Nanobody variants against a Faecalibacillus DUF3846 domain-containing protein

Target, the DUF3846 domain-containing protein from Faecalibacillus: MKILIKHPETKPEELEILKLDLQNLSALLECWDIEVIKRPPFDELDIIILADGDGKLRDKQYNFEMWHGGIDKTVLVGTVLFVGINKQDQWIGLSNEQINFVKESFK

Starting nanobody, numbered sequentially along the chain: QVQLQESGGGLVQAGGSLRLSCVASGRISSSWAMVWFRQAPGKERKFVAAIQNSNIYYAESVKGRFTISRDNAKNTVHLQMNSLKPEDTAVYYCHSIRFGPFEKYWGKGTQVTVSS

Predicted structure:
Amino acid sequence: MKILIKHPETKPEELEILKLDLQNLSALLECWDIEVIKRPPFDELDIIILADGDGKLRDKQYNFEMWHGGIDKTVLVGTVLFVGINKQDQWIGLSNEQINFVKESFK
Amino acid sequence: QVQLQESGGGLVQAGGSLRLSCVASGRISSSWAMVWFRQAPGKERKFVAAIQNSNIYYAESVKGRFTISRDNAKNTVHLQMNSLKPEDTAVYYCHSIRFGPFEKYWGKGTQVTVSS
Repeated sequence: MKILIKHPETKPEELEILKLDLQNLSALLECWDIEVIKRPPFDELDIIILADGDGKLRDKQYNFEMWHGGIDKTVLVGTVLFVGINKQDQWIGLSNEQINFVKESFK
Repeated sequence: QVQLQESGGGLVQAGGSLRLSCVASGRISSSWAMVWFRQAPGKERKFVAAIQNSNIYYAESVKGRFTISRDNAKNTVHLQMNSLKPEDTAVYYCHSIRFGPFEKYWGKGTQVTVSS
């Protein structure tokens, strides 16, 4: 399946993986506790963000933030993944439209 | 909802052994990742060991001394801790991760104290 990986200070990059299991996620995210972020604008297009659940406690580098109105924001640190989600809450590969949306969001 | 309960902690002298258990209240399968973390007072929670299917992982500091295993019939994960050192003193937490659909759970922890 095709996903996007974004490191701090870089643009999202395409990555092909066989499956999203502990082996791949622990290696890509450099963590053993995974956080799932389902927030606008990405969740409106069936895109979720996977991140290190302990990243802020371990002083990982700032990556980016999303604003949700007023003082409501989500701050992401360390490496993150953009992954598709279906109606059964299963993690799936991204479509070309989803990939383009994420890449345009960080142009 | 799954609840995780750790047991088997206690006080042991350096060089000794303890066996921790984590029992899940709901059915879990071998495809769920089960992870042990530990947290010493005033320190960050740190990875110890993990198991998913047939794949097993250890932190370098415990490799060769600790063994993780799973008993799916009893919904239980074990951590056999041998050659214990004072630096292994911590609260040990069981953590479970389901990947489809995504769910994660934490136990309340069990204290391990290794005296010199």

All structures and effects on binding described here were predicted by computation, not measured.

The Asn53Asp + Tyr57Gly variant was predicted to be a better binder than the starting nanobody. In CDR2, Tyr57 had rested against target Leu22, Gln23 and Trp32, whereas glycine made no lasting contact. Asp53 just reached target Lys19, an opposite charge, and binder Asn55 gained a hydrogen bond to target Gln23. The aromatic ring was evidently dispensable, though neither mutation could be credited alone. This became the working design.

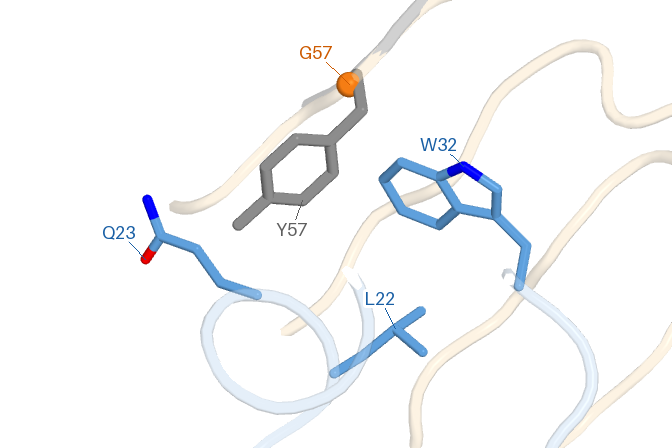
Tyr57Gly beside target Leu22, Gln23 and Trp32, with the old side chain in gray, the new one in orange and target residues in blue. Only one of the repeated predictions is pictured each time, with dashes for its possible hydrogen bonds; a bond that most other predictions lack is treated as absent in the text.

Following Pro101Lys, the nanobody was expected to bind much less tightly than the working design. The CDR3 proline had lain against target Asp89. Lysine might seem a natural partner for that acid, but no reliable complex was modelled. Proline restricts the backbone, so it may have been holding the loop in shape.

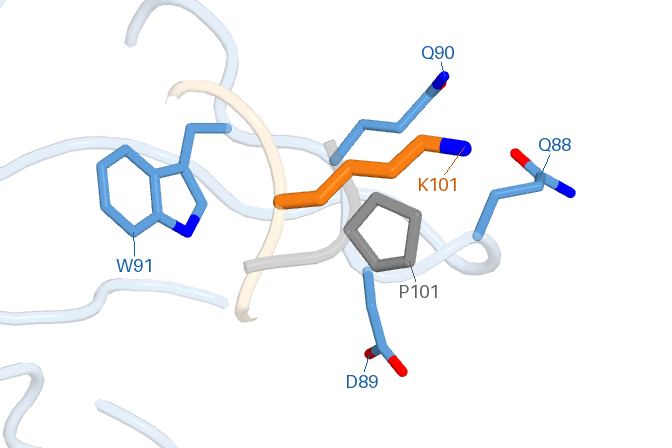
Pro101Lys near target Gln88, Asp89, Gln90 and Trp91.

With Asp53Thr + Phe99Gln, predicted binding went down sharply. Phe99 in CDR3 had nestled among target Asp21, Leu22, Leu25, Ile34 and Trp91. Glutamine kept only Trp91 and added a hydrogen bond to the backbone of target Leu20, probably a poor exchange for a ring covering a mostly hydrophobic patch. Thr53 also lost the faint contact with target Lys19, and binder Asn55 switched its hydrogen bond from target Gln23 to Asp21.

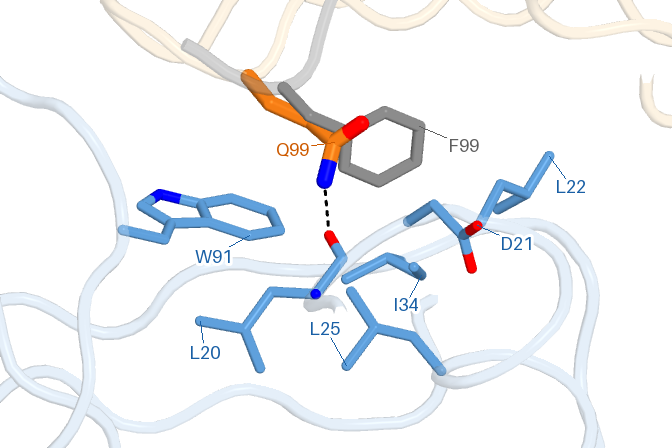
Phe99Gln among target Leu20, Asp21, Leu22, Leu25, Ile34 and Trp91.

Modelled binding with Asn55Gln + Gly57Asn improved. The longer Gln55 preserved the packing and hydrogen bond with target Gln23, while Asn57 touched target Trp32, which glycine had left alone. Framework Trp106 also regained an earlier contact with target Asp33. A modest polar side chain at 57 may have suited the space beside the tryptophan, although the pair was only tested together. Both mutations entered the working design.

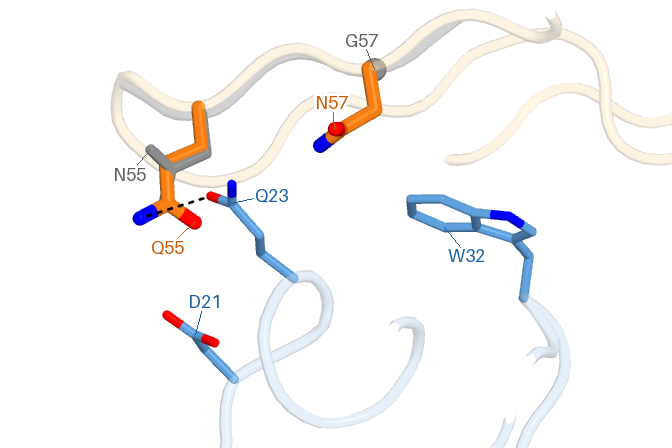
Asn55Gln + Gly57Asn beside target Asp21, Gln23 and Trp32.

Our calculations indicated that Ala50Val strongly disfavored complex formation. Both residues at this CDR2 position packed against target Trp32, but with valine the framework's Phe37 and Trp106 lost contact with target Asp33. A new salt bridge from binder Asp53 to target Lys19 and packing of binder Ile97 on target Leu22 did not compensate. The branched side chain probably needed more room than was available and shifted the nanobody.

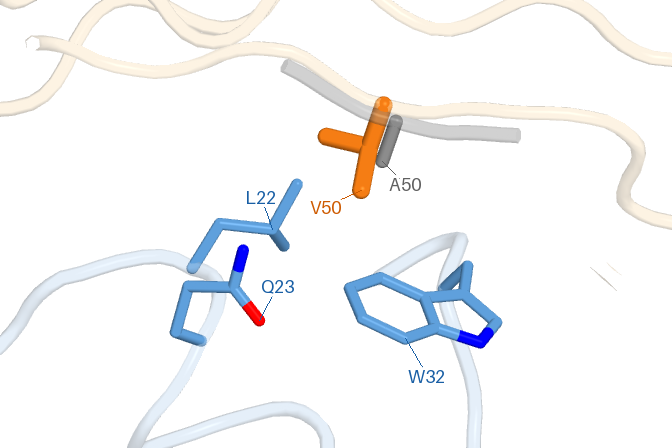
Ala50Val near target Leu22, Gln23 and Trp32.

The Pro101Ile + Phe102Arg variant was computed to be a far worse binder than the working design. Pro101 had only grazed target Asp89, but its CDR3 neighbor Phe102 had covered target Ile34, Val36 and Trp91. The variant had no dependable binding mode. Placing a charge on that nonpolar surface and freeing the loop backbone were both plausible causes.

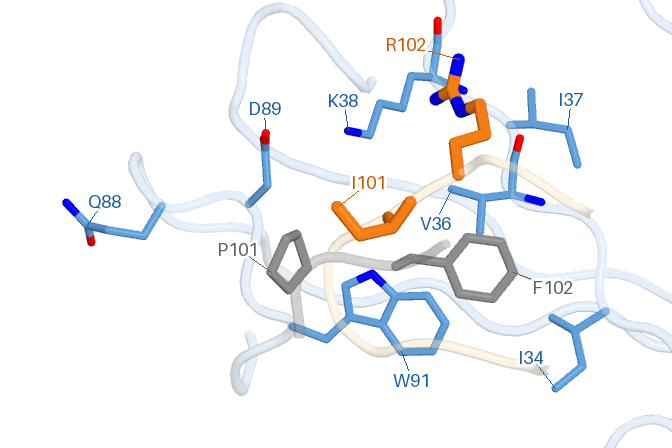
Pro101Ile + Phe102Arg laid onto the earlier design's pose, near target Ile34, Val36, Asp89 and Trp91.

After Pro101Arg + Phe102Tyr, the nanobody was predicted to hold the target much less tightly. Arg101 formed a hydrogen bond to the backbone of target Gln88. Tyr102 stayed on target Val36 and Trp91, but hydrogen-bonded to the backbone of Ile34 where phenylalanine had packed against that residue. The added polar bonds apparently could not replace the proline, the nonpolar fit, or both.

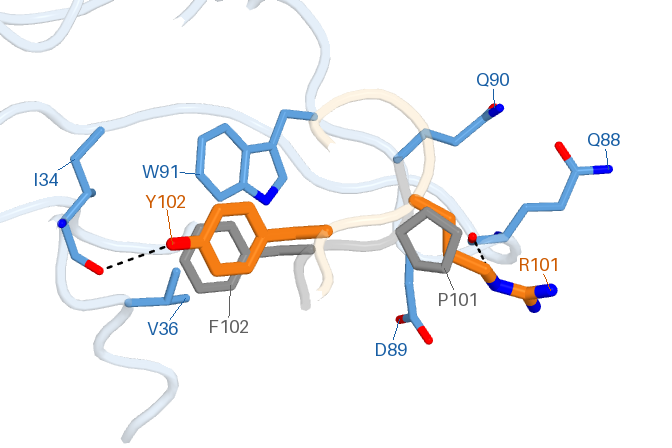
Pro101Arg + Phe102Tyr beside target Ile34, Val36, Gln88, Asp89 and Trp91.

With Ile97Phe + Phe102Arg, computed binding fell steeply. Ile97 in CDR3 had made only light contact with target Leu22 and Trp32, and the variant could not be placed on the target with confidence. Because arginine again replaced the ring covering target Ile34, Val36 and Trp91, the result said little about phenylalanine at 97 by itself.

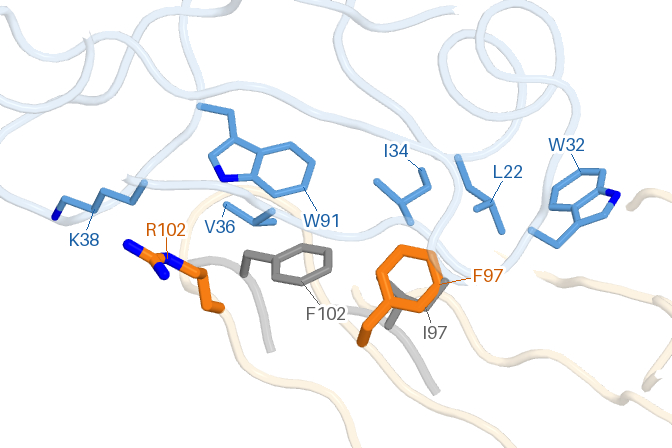
Ile97Phe + Phe102Arg near target Leu22, Trp32, Ile34, Val36 and Trp91.

Predicted binding with Pro101Leu + Phe102Leu worsened greatly. Leu101 merely brushed target Gln88, Asp89 and Gln90, and Leu102 kept target Val36 and Trp91 but no longer reached Ile34. Both replacements were hydrophobic, suggesting that this part of the loop also depended on shape, whether the proline's rigid turn or the phenylalanine's broad face.

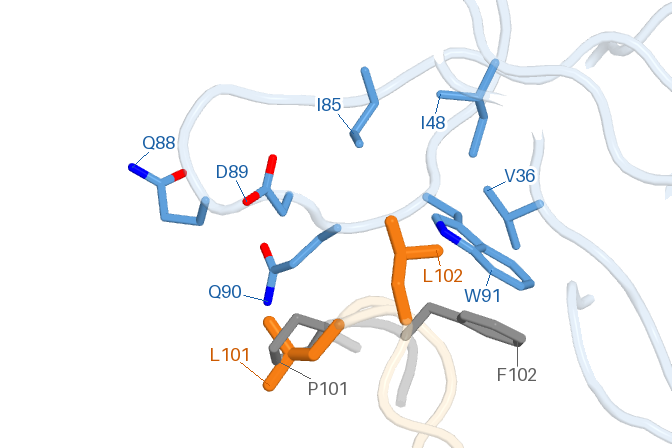
Pro101Leu + Phe102Leu beside target Val36, Gln88, Asp89, Gln90 and Trp91.

The calculations showed Asn57Leu weighing heavily against complex formation. Leucine kept the contact with target Trp32 and added Gln23, and binder Asp53 formed a salt bridge with target Lys19. However, binder Ala50 came away from target Trp32 and binder Phe99 from target Asp21. As with the original tyrosine, touching more of the target from position 57 brought no evident benefit, perhaps because bulk there disturbed the seating of other residues.

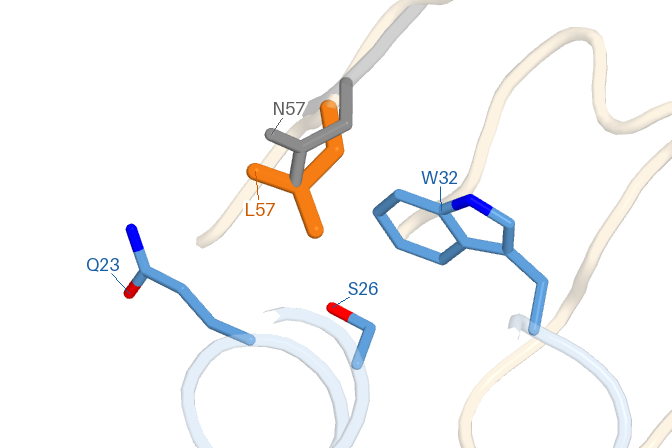
Asn57Leu beside target Gln23, Ser26 and Trp32.

Against this target, the Ala33Pro + Gln55Thr variant was predicted to be a much poorer binder than the working design. Pro33 in CDR1 touched target Leu22 as alanine had, while Thr55 stayed against target Gln23 but lost the hydrogen bond. In CDR3, His95 lost its hydrogen bond to target Asp33, and Phe99 lost target Asp21 and Ile34. These wider losses suggested a shifted interface, but could not be assigned to either mutation.

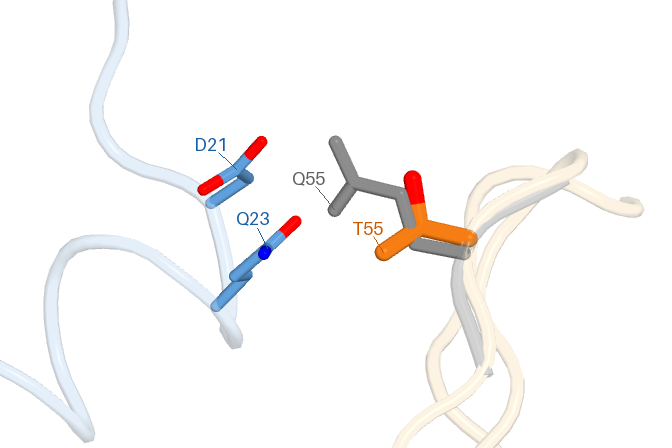
Gln55Thr beside target Asp21 and Gln23.

Following Ala33Asn + Asn57Leu, binding was expected to be far weaker. The new residues kept the old contacts, position 33 with target Leu22 and position 57 with target Trp32. Binder Val35 and Ile97 gained packing on target Trp32 and Ile34 respectively, but target Asp33 lost both the packing of binder Phe37 and the hydrogen bond from binder His95. Asn57Leu had already done badly alone, so the effect of Asn33 remained unclear.

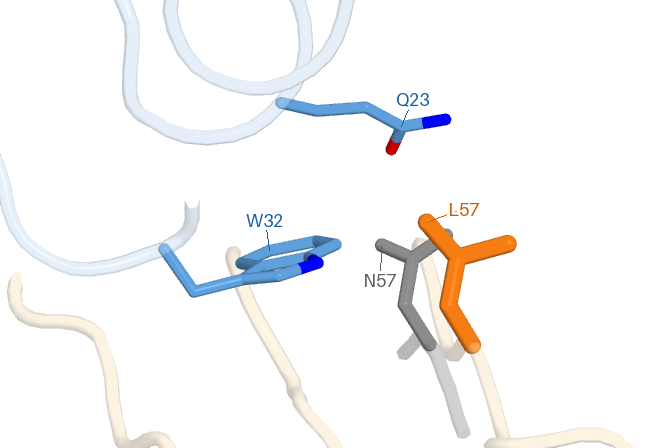
Asn57Leu beside target Gln23 and Trp32.

With Pro101Leu + Phe102Tyr, modelled binding dropped a long way. No trustworthy pose emerged, so contacts could not explain the result. Tyrosine retained an aromatic ring for target Ile34, Val36 and Trp91, but the proline was again gone, which fitted the idea that CDR3 relied on its constraint.

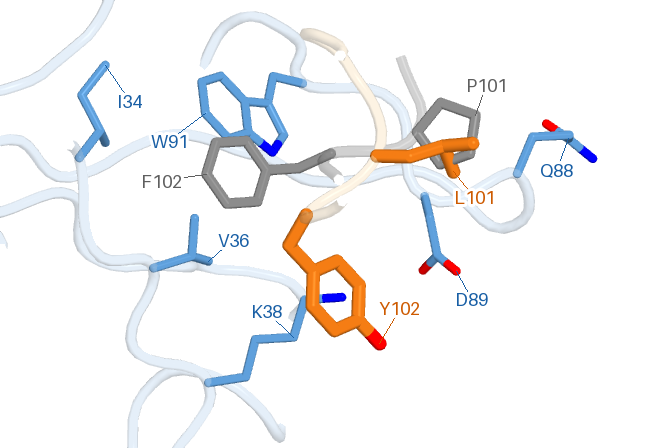
Pro101Leu + Phe102Tyr laid onto the earlier design's pose, near target Ile34, Val36, Asp89 and Trp91.

Computed binding with Gln52His + Phe99Tyr worsened substantially. His52 in CDR2 preserved the hydrogen bond to the backbone of target Leu22 and added packing on Asp21 and Leu22. Tyr99 kept target Leu22, Leu25 and Trp91 but lost Asp21 and Ile34. Binder Phe102 also left target Ile34, and binder Gln55 lost its hydrogen bond to target Gln23. The extra hydroxyl may have fitted poorly in the hydrophobic patch, though the histidine could have contributed.

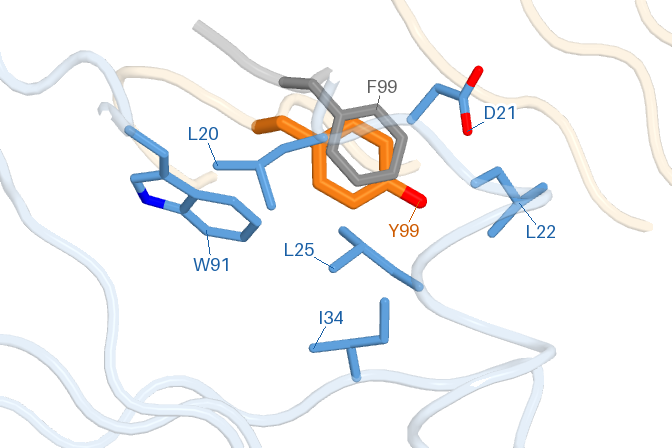
Phe99Tyr among target Asp21, Leu22, Leu25, Ile34 and Trp91.

Our calculations indicated that Ile97Met favored complex formation. Where isoleucine had only skimmed target Leu22 and Trp32, methionine settled against Leu22, Asp33 and Ile34. Binder Gln52 gained packing on target Asp21, binder Gln55 a hydrogen bond to the same residue, and binder His95 packing on target Asp33. The longer, unbranched side chain probably filled space that isoleucine could not reach. The mutation was carried into the working design.

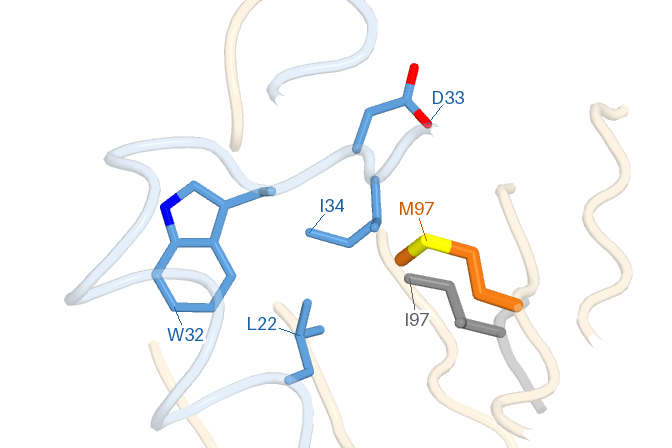
Ile97Met among target Leu22, Trp32, Asp33 and Ile34.

The Gln55Ser variant was predicted to be about as good a binder as the working design. Serine kept the hydrogen bond to target Gln23, while giving up the packing on that residue and the hydrogen bond to target Asp21. Those extra contacts therefore appeared to add little. The working design retained Gln55.

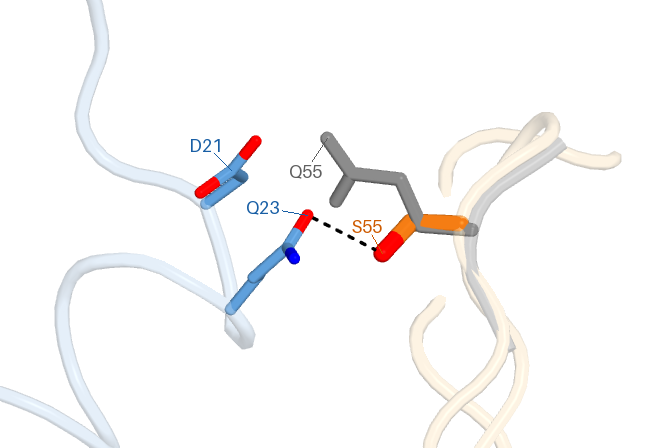
Gln55Ser beside target Asp21 and Gln23.

The best design overall carried Asn53Asp + Asn55Gln + Tyr57Asn + Ile97Met. It had a confidently modelled interface and was predicted to bind far better than the starting nanobody.

Final sequence: QVQLQESGGGLVQAGGSLRLSCVASGRISSSWAMVWFRQAPGKERKFVAAIQDSQINYAESVKGRFTISRDNAKNTVHLQMNSLKPEDTAVYYCHSMRFGPFEKYWGKGTQVTVSS

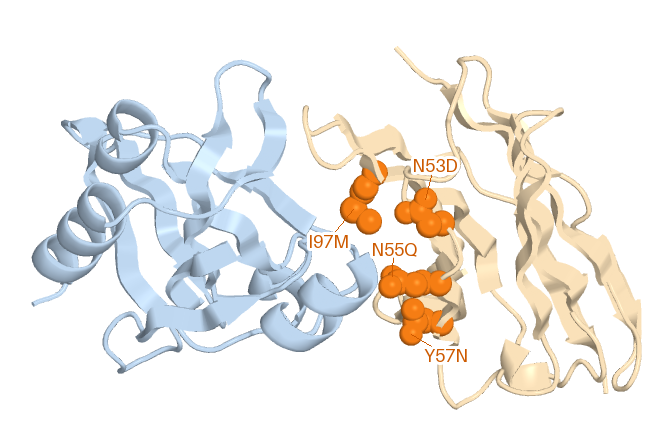
The whole final complex, with the target in pale blue, the nanobody in pale orange and side chains that differed from the start as orange spheres.

The predictions favored a binder whose CDR3 covered the target's hydrophobic surface around Leu22, Leu25, Ile34, Val36 and Trp91. That meant phenylalanine at binder positions 99 and 102, flexible methionine at 97 and proline at 101. Every variant that replaced the proline or either phenylalanine fared much worse, even with tyrosine, although the phenylalanines were never changed alone.

Around target Trp32, the models preferred a small alanine at binder position 50 and a modest polar asparagine at 57, alongside framework Phe37 and Phe47. Target Asp33 was met by salt bridges from binder Arg45 and Lys104 and a hydrogen bond from binder His95, with Arg45 also pairing with target Asp54. These residues were never mutated, so their importance was inferred from contacts. Binder Gln52 bonded to the backbone of target Leu22, and position 55 accepted either glutamine or serine as a hydrogen-bond partner for target Gln23.

The predictions argued against valine at 50, leucine at 57, and trading CDR3's nonpolar packing or rigidity for charges and hydrogen bonds. A new contact at the margin, such as the salt bridge to target Lys19, did not rescue variants that had loosened the central ones.